The target was an acetyltransferase from Pseudomonadota, or possibly one domain of it. Its binding site spanned short strands and loops, where hydrophobic side chains lay among polar and charged ones.

Target sequence: MTRICHGAVIQGPVVIGANCLIGNYAFIRPGTIISNGVKIGFATEIKNAVIEAEATIGPQCFIADSVVANQAYLGAQVRTSNHRLDEQPVSVRTPEGIIATGCDKLGCYIGQRSRLGVQVIILPGRIISPNTQLGPRVIVERNLPAGTYSLRQELIRTGD

Starting binder sequence: QFEFDKSDLEKRKKQAEEILKQLEEMEGDEDEEDFKSLETLLKASLYVFLQQGSDSDDDDDDDN

This is the structural model for those sequences.
């Protein structure tokens, strides 16, 4: 049984499968397919996207013009960038070459079972391989082969 | 090292075709760019299944 929580807004055309949870105040915009068993967090906005089965999308995300594959997990405030600041069409790099899409807006592909930490940002047109883990605040600036990626941080205690 | 099973690629291809058919049948959306963006990503994802392991890939410095 799919549950659509209070305050969620759905602007069709949208397809929502069985056994989903659409969180409070989520905004699901046209062109979106939400497959079976998907969980969408509080106040997350999804536009023109395919969310495949059993994926979990955390609260306050922006997922646009993107594919989130089976069983992927996205932490809070994951944001896809779907538009280049220089206003050129988005390209997608593949092993066979660069696809010049002609699209002004195009987000990313997030591979199956990948787990993205809070506040990860993905630049337009990037492909994240399956089974990939990203630590918090990673900015995805190129296609990522499968692996674990994180930022190194140094905390400096001052005043003592 | 992941080995890609031929049946997994075919399953992904079939899944992508079904998704694209659903997208085409959704009424009220005539934005060709929206469909094209998803079609591109779905097709590009198949290359991930064909080329496992490290690729020689330079950073794309054209993006913001």
């Amino acid at each position: 049984m799919t549950r659509i929580c209070h305050g969620a807004v759905i602007q069709g055309p949208v397809v929502i499968g069985a056994n989903c949870l659409i969180g409070n105040y989520a905004f699901i915009r046209p062109g979106t397919i939400i497959s079976n068993g998907v969980k969408i967090g509080f106040a997350t906005e999804i536009k023109n996207a395919v969310i495949e089965a059993e994926a979990t999308i955390g609260p306050q995300c922006f997922i646009a013009d993107s594919v989130v594959a089976n069983q992927a997990y996205l932490g809070a405030q994951v944001r896809t960038s779907n538009h280049r600041l220089d206003e050129q069409p988005v390209s997608v790099r593949t092993p066979e070459g660069i696809i010049a899409t002609g699209c002004d807006k195009l987000g990313c592909y997030i591979g199956q079972r990948s787990r993205l930490g809070v506040q990860v940002i993905i630049l337009p047109g990037r492909i994240i391989s399956p089974n990939t883990q990203l630590g918090p605040r990673v900015i995805v600036e190129r296609n990522l082969p499968a692996g674990t990626y994180s930022l190194r941080q140094e905390l400096i205690r001052t005043g003592d | 090292q992941f080995e890609f099973d031929k049946s997994d690629l075919e399953k992904r291809k079939k899944q992508a075709e079904e998704i694209l058919k659903q997208l085409e049948e959704m009424e009220g959306d005539e934005d060709e760019e929206d469909f094209k963006s998803l079609e591109t990503l779905l097709k590009a994802s198949l290359y991930v299944f064909l080329q496992q392991g490290s690729d020689s890939d330079d950073d794309d410095d054209d993006d913001n």

The 64-residue minibinder met this site with two helices and an acidic tail. All structures and verdicts on binding here came from computation, not from experiment. Each mutant was built on the best design so far, called the reference, and compared with it.

The first replacement, Arg12→Tyr, removed a salt bridge between the binder's first helix and target Glu52. It yielded a binder predicted to grip the target far less firmly than the reference. The complex could not be modelled reliably, so the tyrosine's contacts were unknown, but losing the charge pair was a plausible cause.

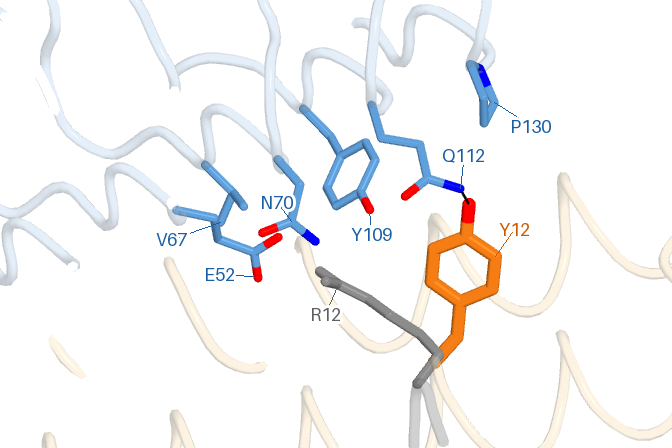
Arg12→Tyr near target Glu52 and Tyr109, with the old side chain in gray, the new one in orange and target residues in blue. The close-ups each come from a single predicted structure, whose polar contacts are dashed; the discussion ignores those that don't recur across predictions.

Glu33→Lys and Leu38→Trp came together in the second helix. Glu33 had touched target Cys103 and Asp104 and hydrogen-bonded to the backbone of Asp104 and Lys105, while Leu38 had rested against target Asn48, Asp65 and Ser66. This mutant lost heavily on predicted affinity and had no dependable placement. The bulky tryptophan may have crowded the interface, or the lysine may have forfeited useful hydrogen bonds; the two effects could not be separated.

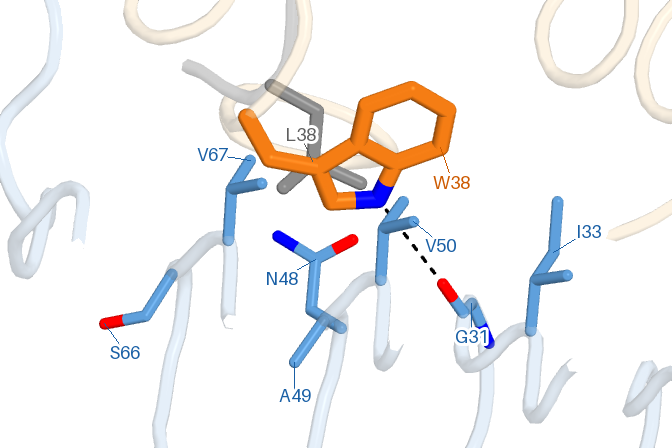
Leu38→Trp among target Asn48, Ala49, Ser66 and Val67.

Glu27→Phe changed a first-helix residue that had only grazed target Pro13. It made predicted binding stronger. The new ring lay against target Gly31, while binder Leu23 gained contact with target Val50 and binder Thr40 with target Val92. Glycine has no side chain, so it probably left a flat surface that an aromatic ring could cover better than a charged group. This mutant became the reference.

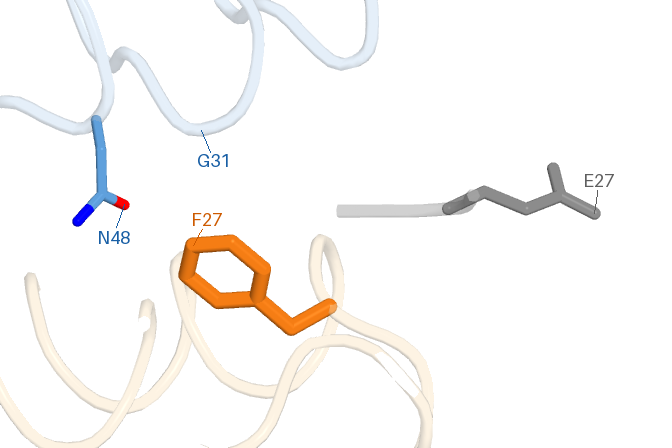
Phe27 from Glu27→Phe beside target Gly31 and Asn48, with the old binder laid onto the new pose.

Arg12→Tyr was then tried on the Phe27 background, again removing the salt bridge to target Glu52. In silico, affinity declined sharply relative to the reference. This time the tyrosine could be placed, touching and hydrogen-bonding to target Tyr109, while binder Tyr47 and Val48 lost their contacts with target Pro95 and Pro130, respectively. A neutral hydrogen bond apparently could not stand in for the charge pair.

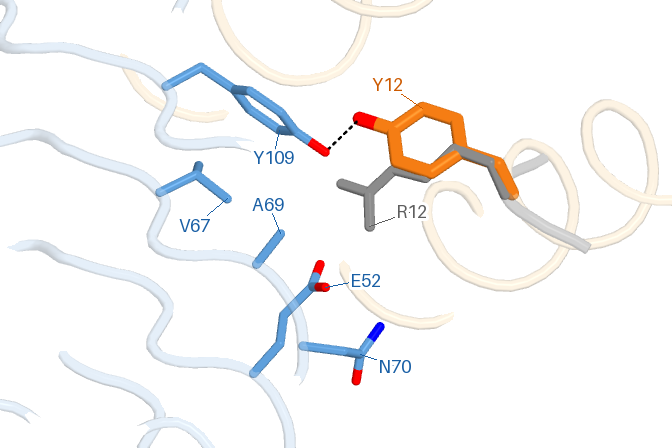
Arg12→Tyr with target Glu52, Asn70 and Tyr109.

Ser56→Asp altered a tail residue that had just brushed target Asn143. The replacement was predicted to be roughly affinity-neutral. The aspartate found no lasting partner, and binder Asp63 lost a salt bridge to target Arg126, suggesting that little depended on these tail contacts. The reference was kept.

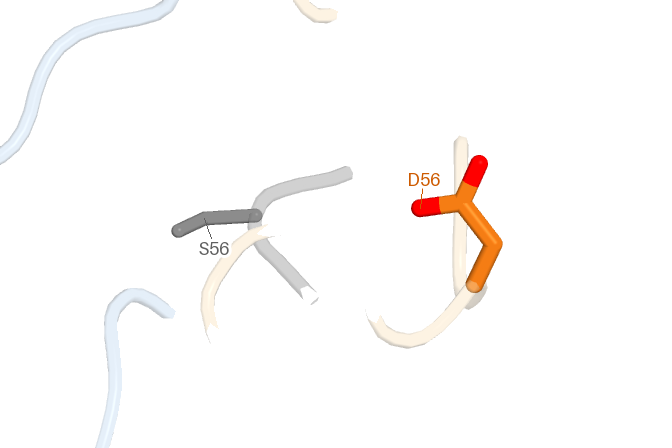
Ser56→Asp, with the old binder laid onto the new pose and no target residue close enough to draw.

The next mutant combined Ile19→Val and Met26→Asn in the first helix. Ile19 had touched target Val50 and Glu52, and Met26 had spread across target Pro13, Val14, Val15, Gly31 and Ile33. With both present, modelled binding appeared essentially unaffected. Val19 kept only Val50 and Asn26 only Val15, but binder Phe27 now reached target Pro13, Val14 and Thr32. The ring may have compensated by covering surface the methionine had vacated. Neither replacement was carried forward.

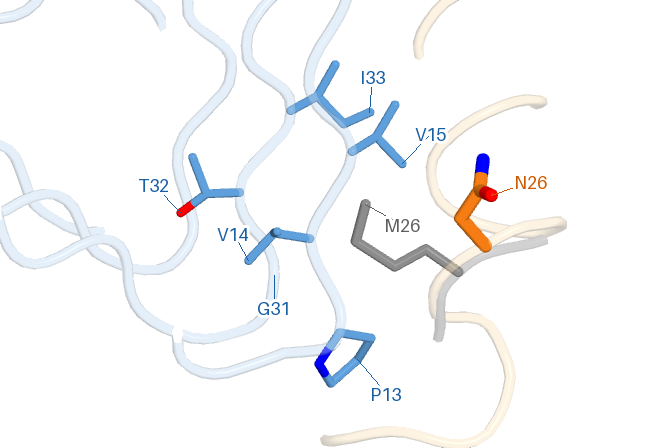
Met26→Asn against target Pro13, Val14, Val15, Gly31, Thr32 and Ile33.

Asp61→Ile removed a salt bridge between the tail and target Arg93. The resulting binder was expected to hold the target about as firmly as the reference, which stayed in place. The isoleucine leaned on target Glu141 instead. A charge pair on a presumably mobile, solvent-exposed tail may have been worth little.

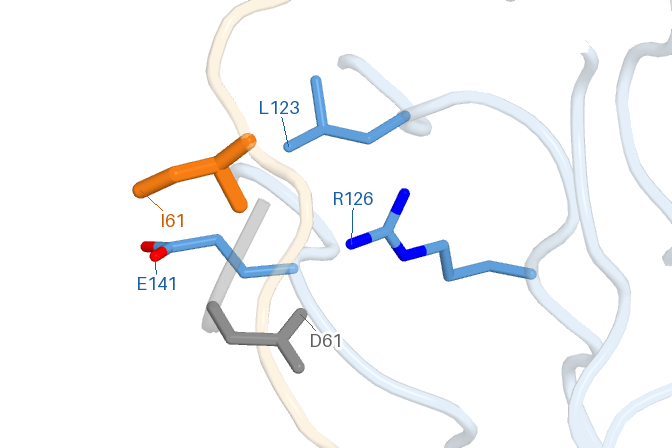
Asp61→Ile near target Leu123, Arg126 and Glu141, with the old binder laid onto the new pose.

Gln22→Tyr and Ser45→Trp put an aromatic ring on each helix, where Gln22 had met target Ile33 and Ser45 had met target Tyr109. Against the reference, this mutant lost by a wide margin on computed affinity. No trustworthy arrangement of the complex emerged. One or both rings may have been too large for the available space.

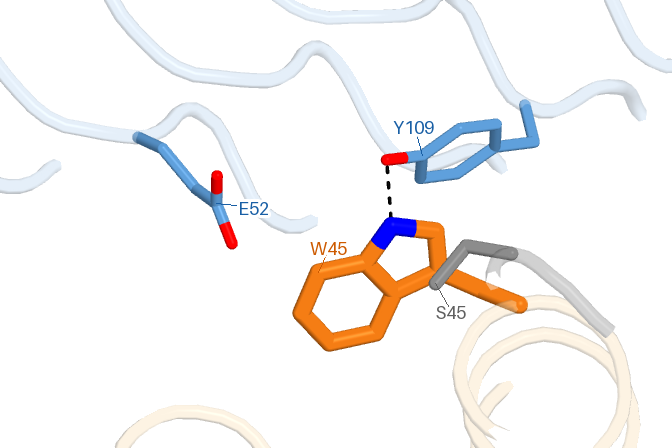
Ser45→Trp near target Glu52 and Tyr109.

Gln15→Glu and Ser37→Lys also changed both helices. Gln15 had hydrogen-bonded to target Asn70, while Ser37 had hydrogen-bonded to target Asn48 and touched target Leu106. Together they made predicted binding stronger. Lys37 formed a salt bridge with target Asp65, hydrogen-bonded to the backbone of target Lys105 and lay along target Cys103 and Leu106, although it also approached the positive target Lys47. Glu15 sat near the like-charged target Glu52. Lysine's long hydrocarbon stem and charged tip offered the more obvious explanation, but neither replacement was tested alone. Both joined Phe27 in the new reference.

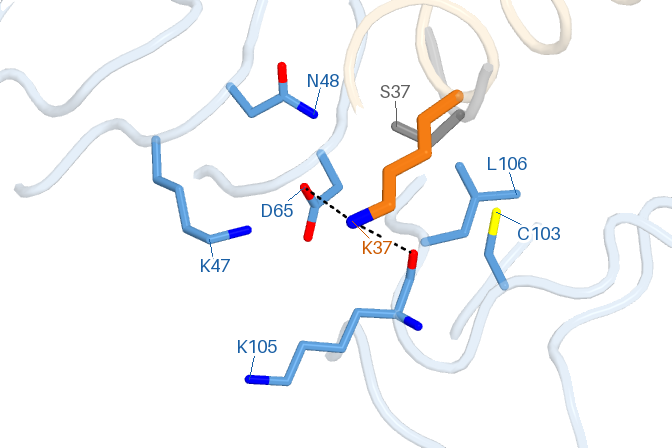
Ser37→Lys among target Lys47, Asn48, Asp65, Cys103, Lys105 and Leu106.

Glu15→His removed the negative charge that had been sitting near target Glu52. In silico, affinity fell far below that of the reference. The histidine hydrogen-bonded to Glu52, and binder Asp59 gained a salt bridge to target Arg93. These seemingly favorable contacts did not explain the result, a reminder that an apparent repulsion is not always worth removing.

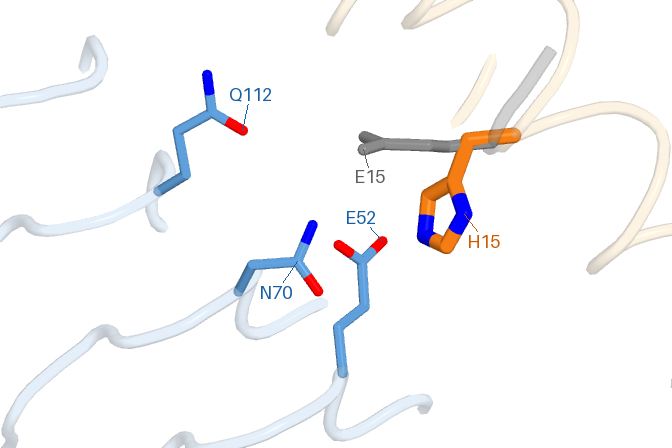
Glu15→His near target Glu52, Asn70 and Gln112.

Asp34→Asn changed a second-helix residue that touched target Asn48, made a backbone hydrogen bond to it and lay near the like-charged target Asp65. The computed effect on affinity was about neutral. Asparagine, being similar in shape, kept both interactions with Asn48, so the charge here probably mattered little. Asp34 was retained.

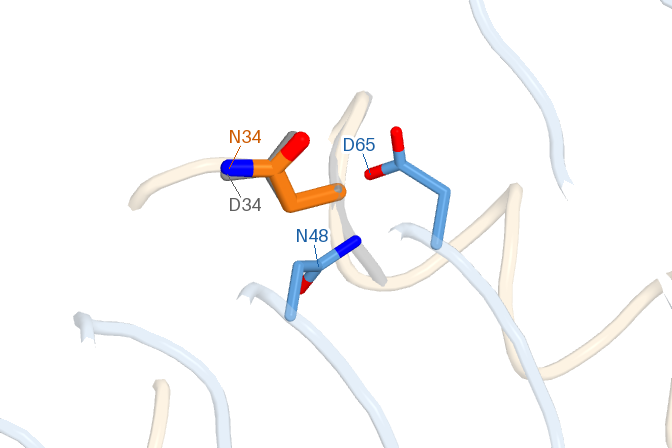
Asp34→Asn beside target Asn48 and Asp65.

Gln22→Met was paired with Ser45→Gly. In this reference Gln22 only skimmed target Ile33, while Ser45 still rested against target Tyr109. With the pair in place, predicted binding appeared much the same. Met22 settled against Ile33, Gly45 scarcely reached Tyr109, and binder Arg12 gained a hydrogen bond to that tyrosine. Small gains and losses may have cancelled, and the reference stood.

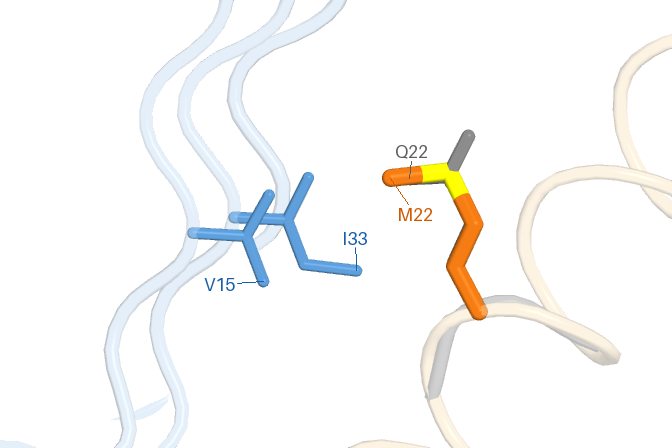
Gln22→Met next to target Val15 and Ile33.

Thr40→Ile altered a second-helix residue in marginal contact with target Val92, Ile99 and Thr101. It yielded a binder modelled to grip about as firmly as the reference. Isoleucine made fuller contact with Thr101, but binder Glu33 lost touch with target Cys103. Extra hydrophobic surface here seemed to bring no net benefit, and it was not adopted.

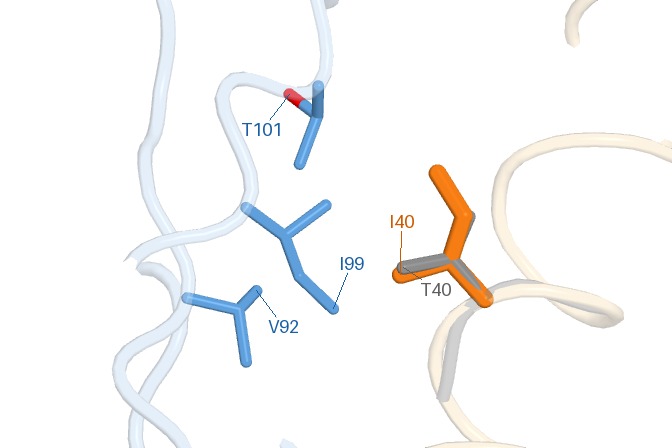
Thr40→Ile facing target Val92, Ile99 and Thr101.

Phe2→Arg was combined with Arg12→Tyr. Phe2, in the binder's N-terminal loop, had no persistent target contact, whereas Arg12 still paired with target Glu52. The mutant lost badly on predicted affinity. Arg2 found no steady partner, Tyr12 lay against target Tyr109, and binder Tyr47 and Val48 again slipped from target Pro95 and Pro130. Since Arg12→Tyr alone had fared similarly on earlier references, it was the likely cause.

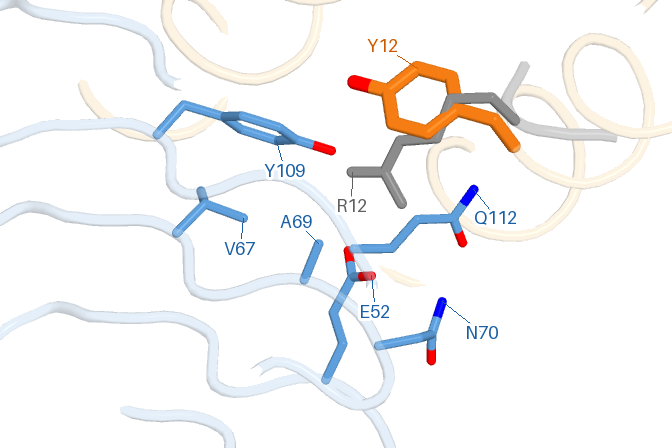
Arg12→Tyr with target Glu52, Tyr109 and Gln112.

Arg12→Val put a small hydrophobic residue in place of the arginine paired with target Glu52. It made computed binding much weaker. Valine had no lasting target contact, and binder Tyr47 and Val48 shifted their contacts once more. Because a small side chain fared as poorly as a large ring, the missing salt bridge explained the losses better than crowding did. Arg12 may also have held the binder in register.

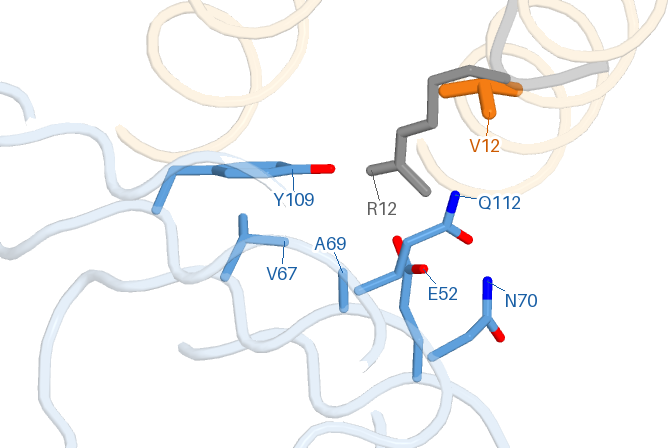
Arg12→Val near target Glu52, Val67 and Tyr109.

Phe2→Glu changed the N-terminal loop residue that had no steady hold on the target. In silico, affinity was on par with the reference. Glutamate found no partner either, consistent with a position outside the interface, and Phe2 was kept.

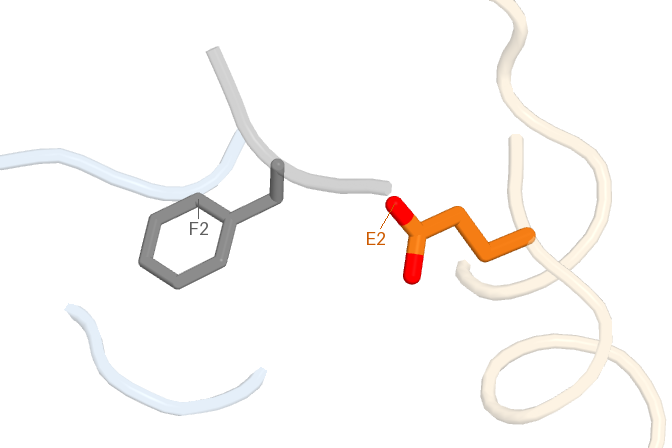
Phe2→Glu, with the old binder laid onto the new pose and no target residue near enough to show.

The best design overall carried Gln15→Glu, Glu27→Phe and Ser37→Lys. It was predicted to bind far better than the starting binder, and its interface was modelled with confidence.

Final binder sequence: QFEFDKSDLEKRKKEAEEILKQLEEMFGDEDEEDFKKLETLLKASLYVFLQQGSDSDDDDDDDN

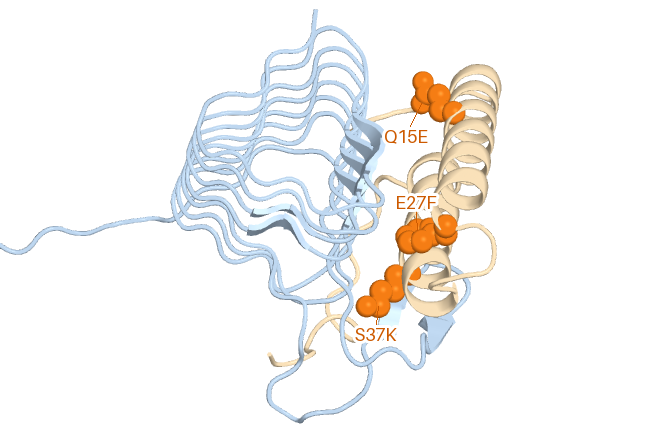
The final complex, with the target in pale blue, the binder in pale orange and the side chains that differ from the start as orange spheres.

For this target, the predictions favored arginine at binder position 12 to pair with target Glu52, and an aromatic ring at 27 over target Gly31. They also favored lysine at 37, reaching target Asp65, together with glutamate at 15. Between and around these, binder Ile19, Leu23 and Met26 covered the hydrophobic patch of target Val15, Ile33 and Val50, while binder Leu41 and Leu42 met target Val67 and binder Tyr47 and Val48 met target Pro95 and Pro130, though none of these was tested alone.

The predictions argued against tyrosine or valine at binder position 12 and histidine at 15, and against pairing Lys33 with Trp38 or Tyr22 with Trp45. The replacements tried at binder positions 2, 34 and 40 and in the tail made little computed difference.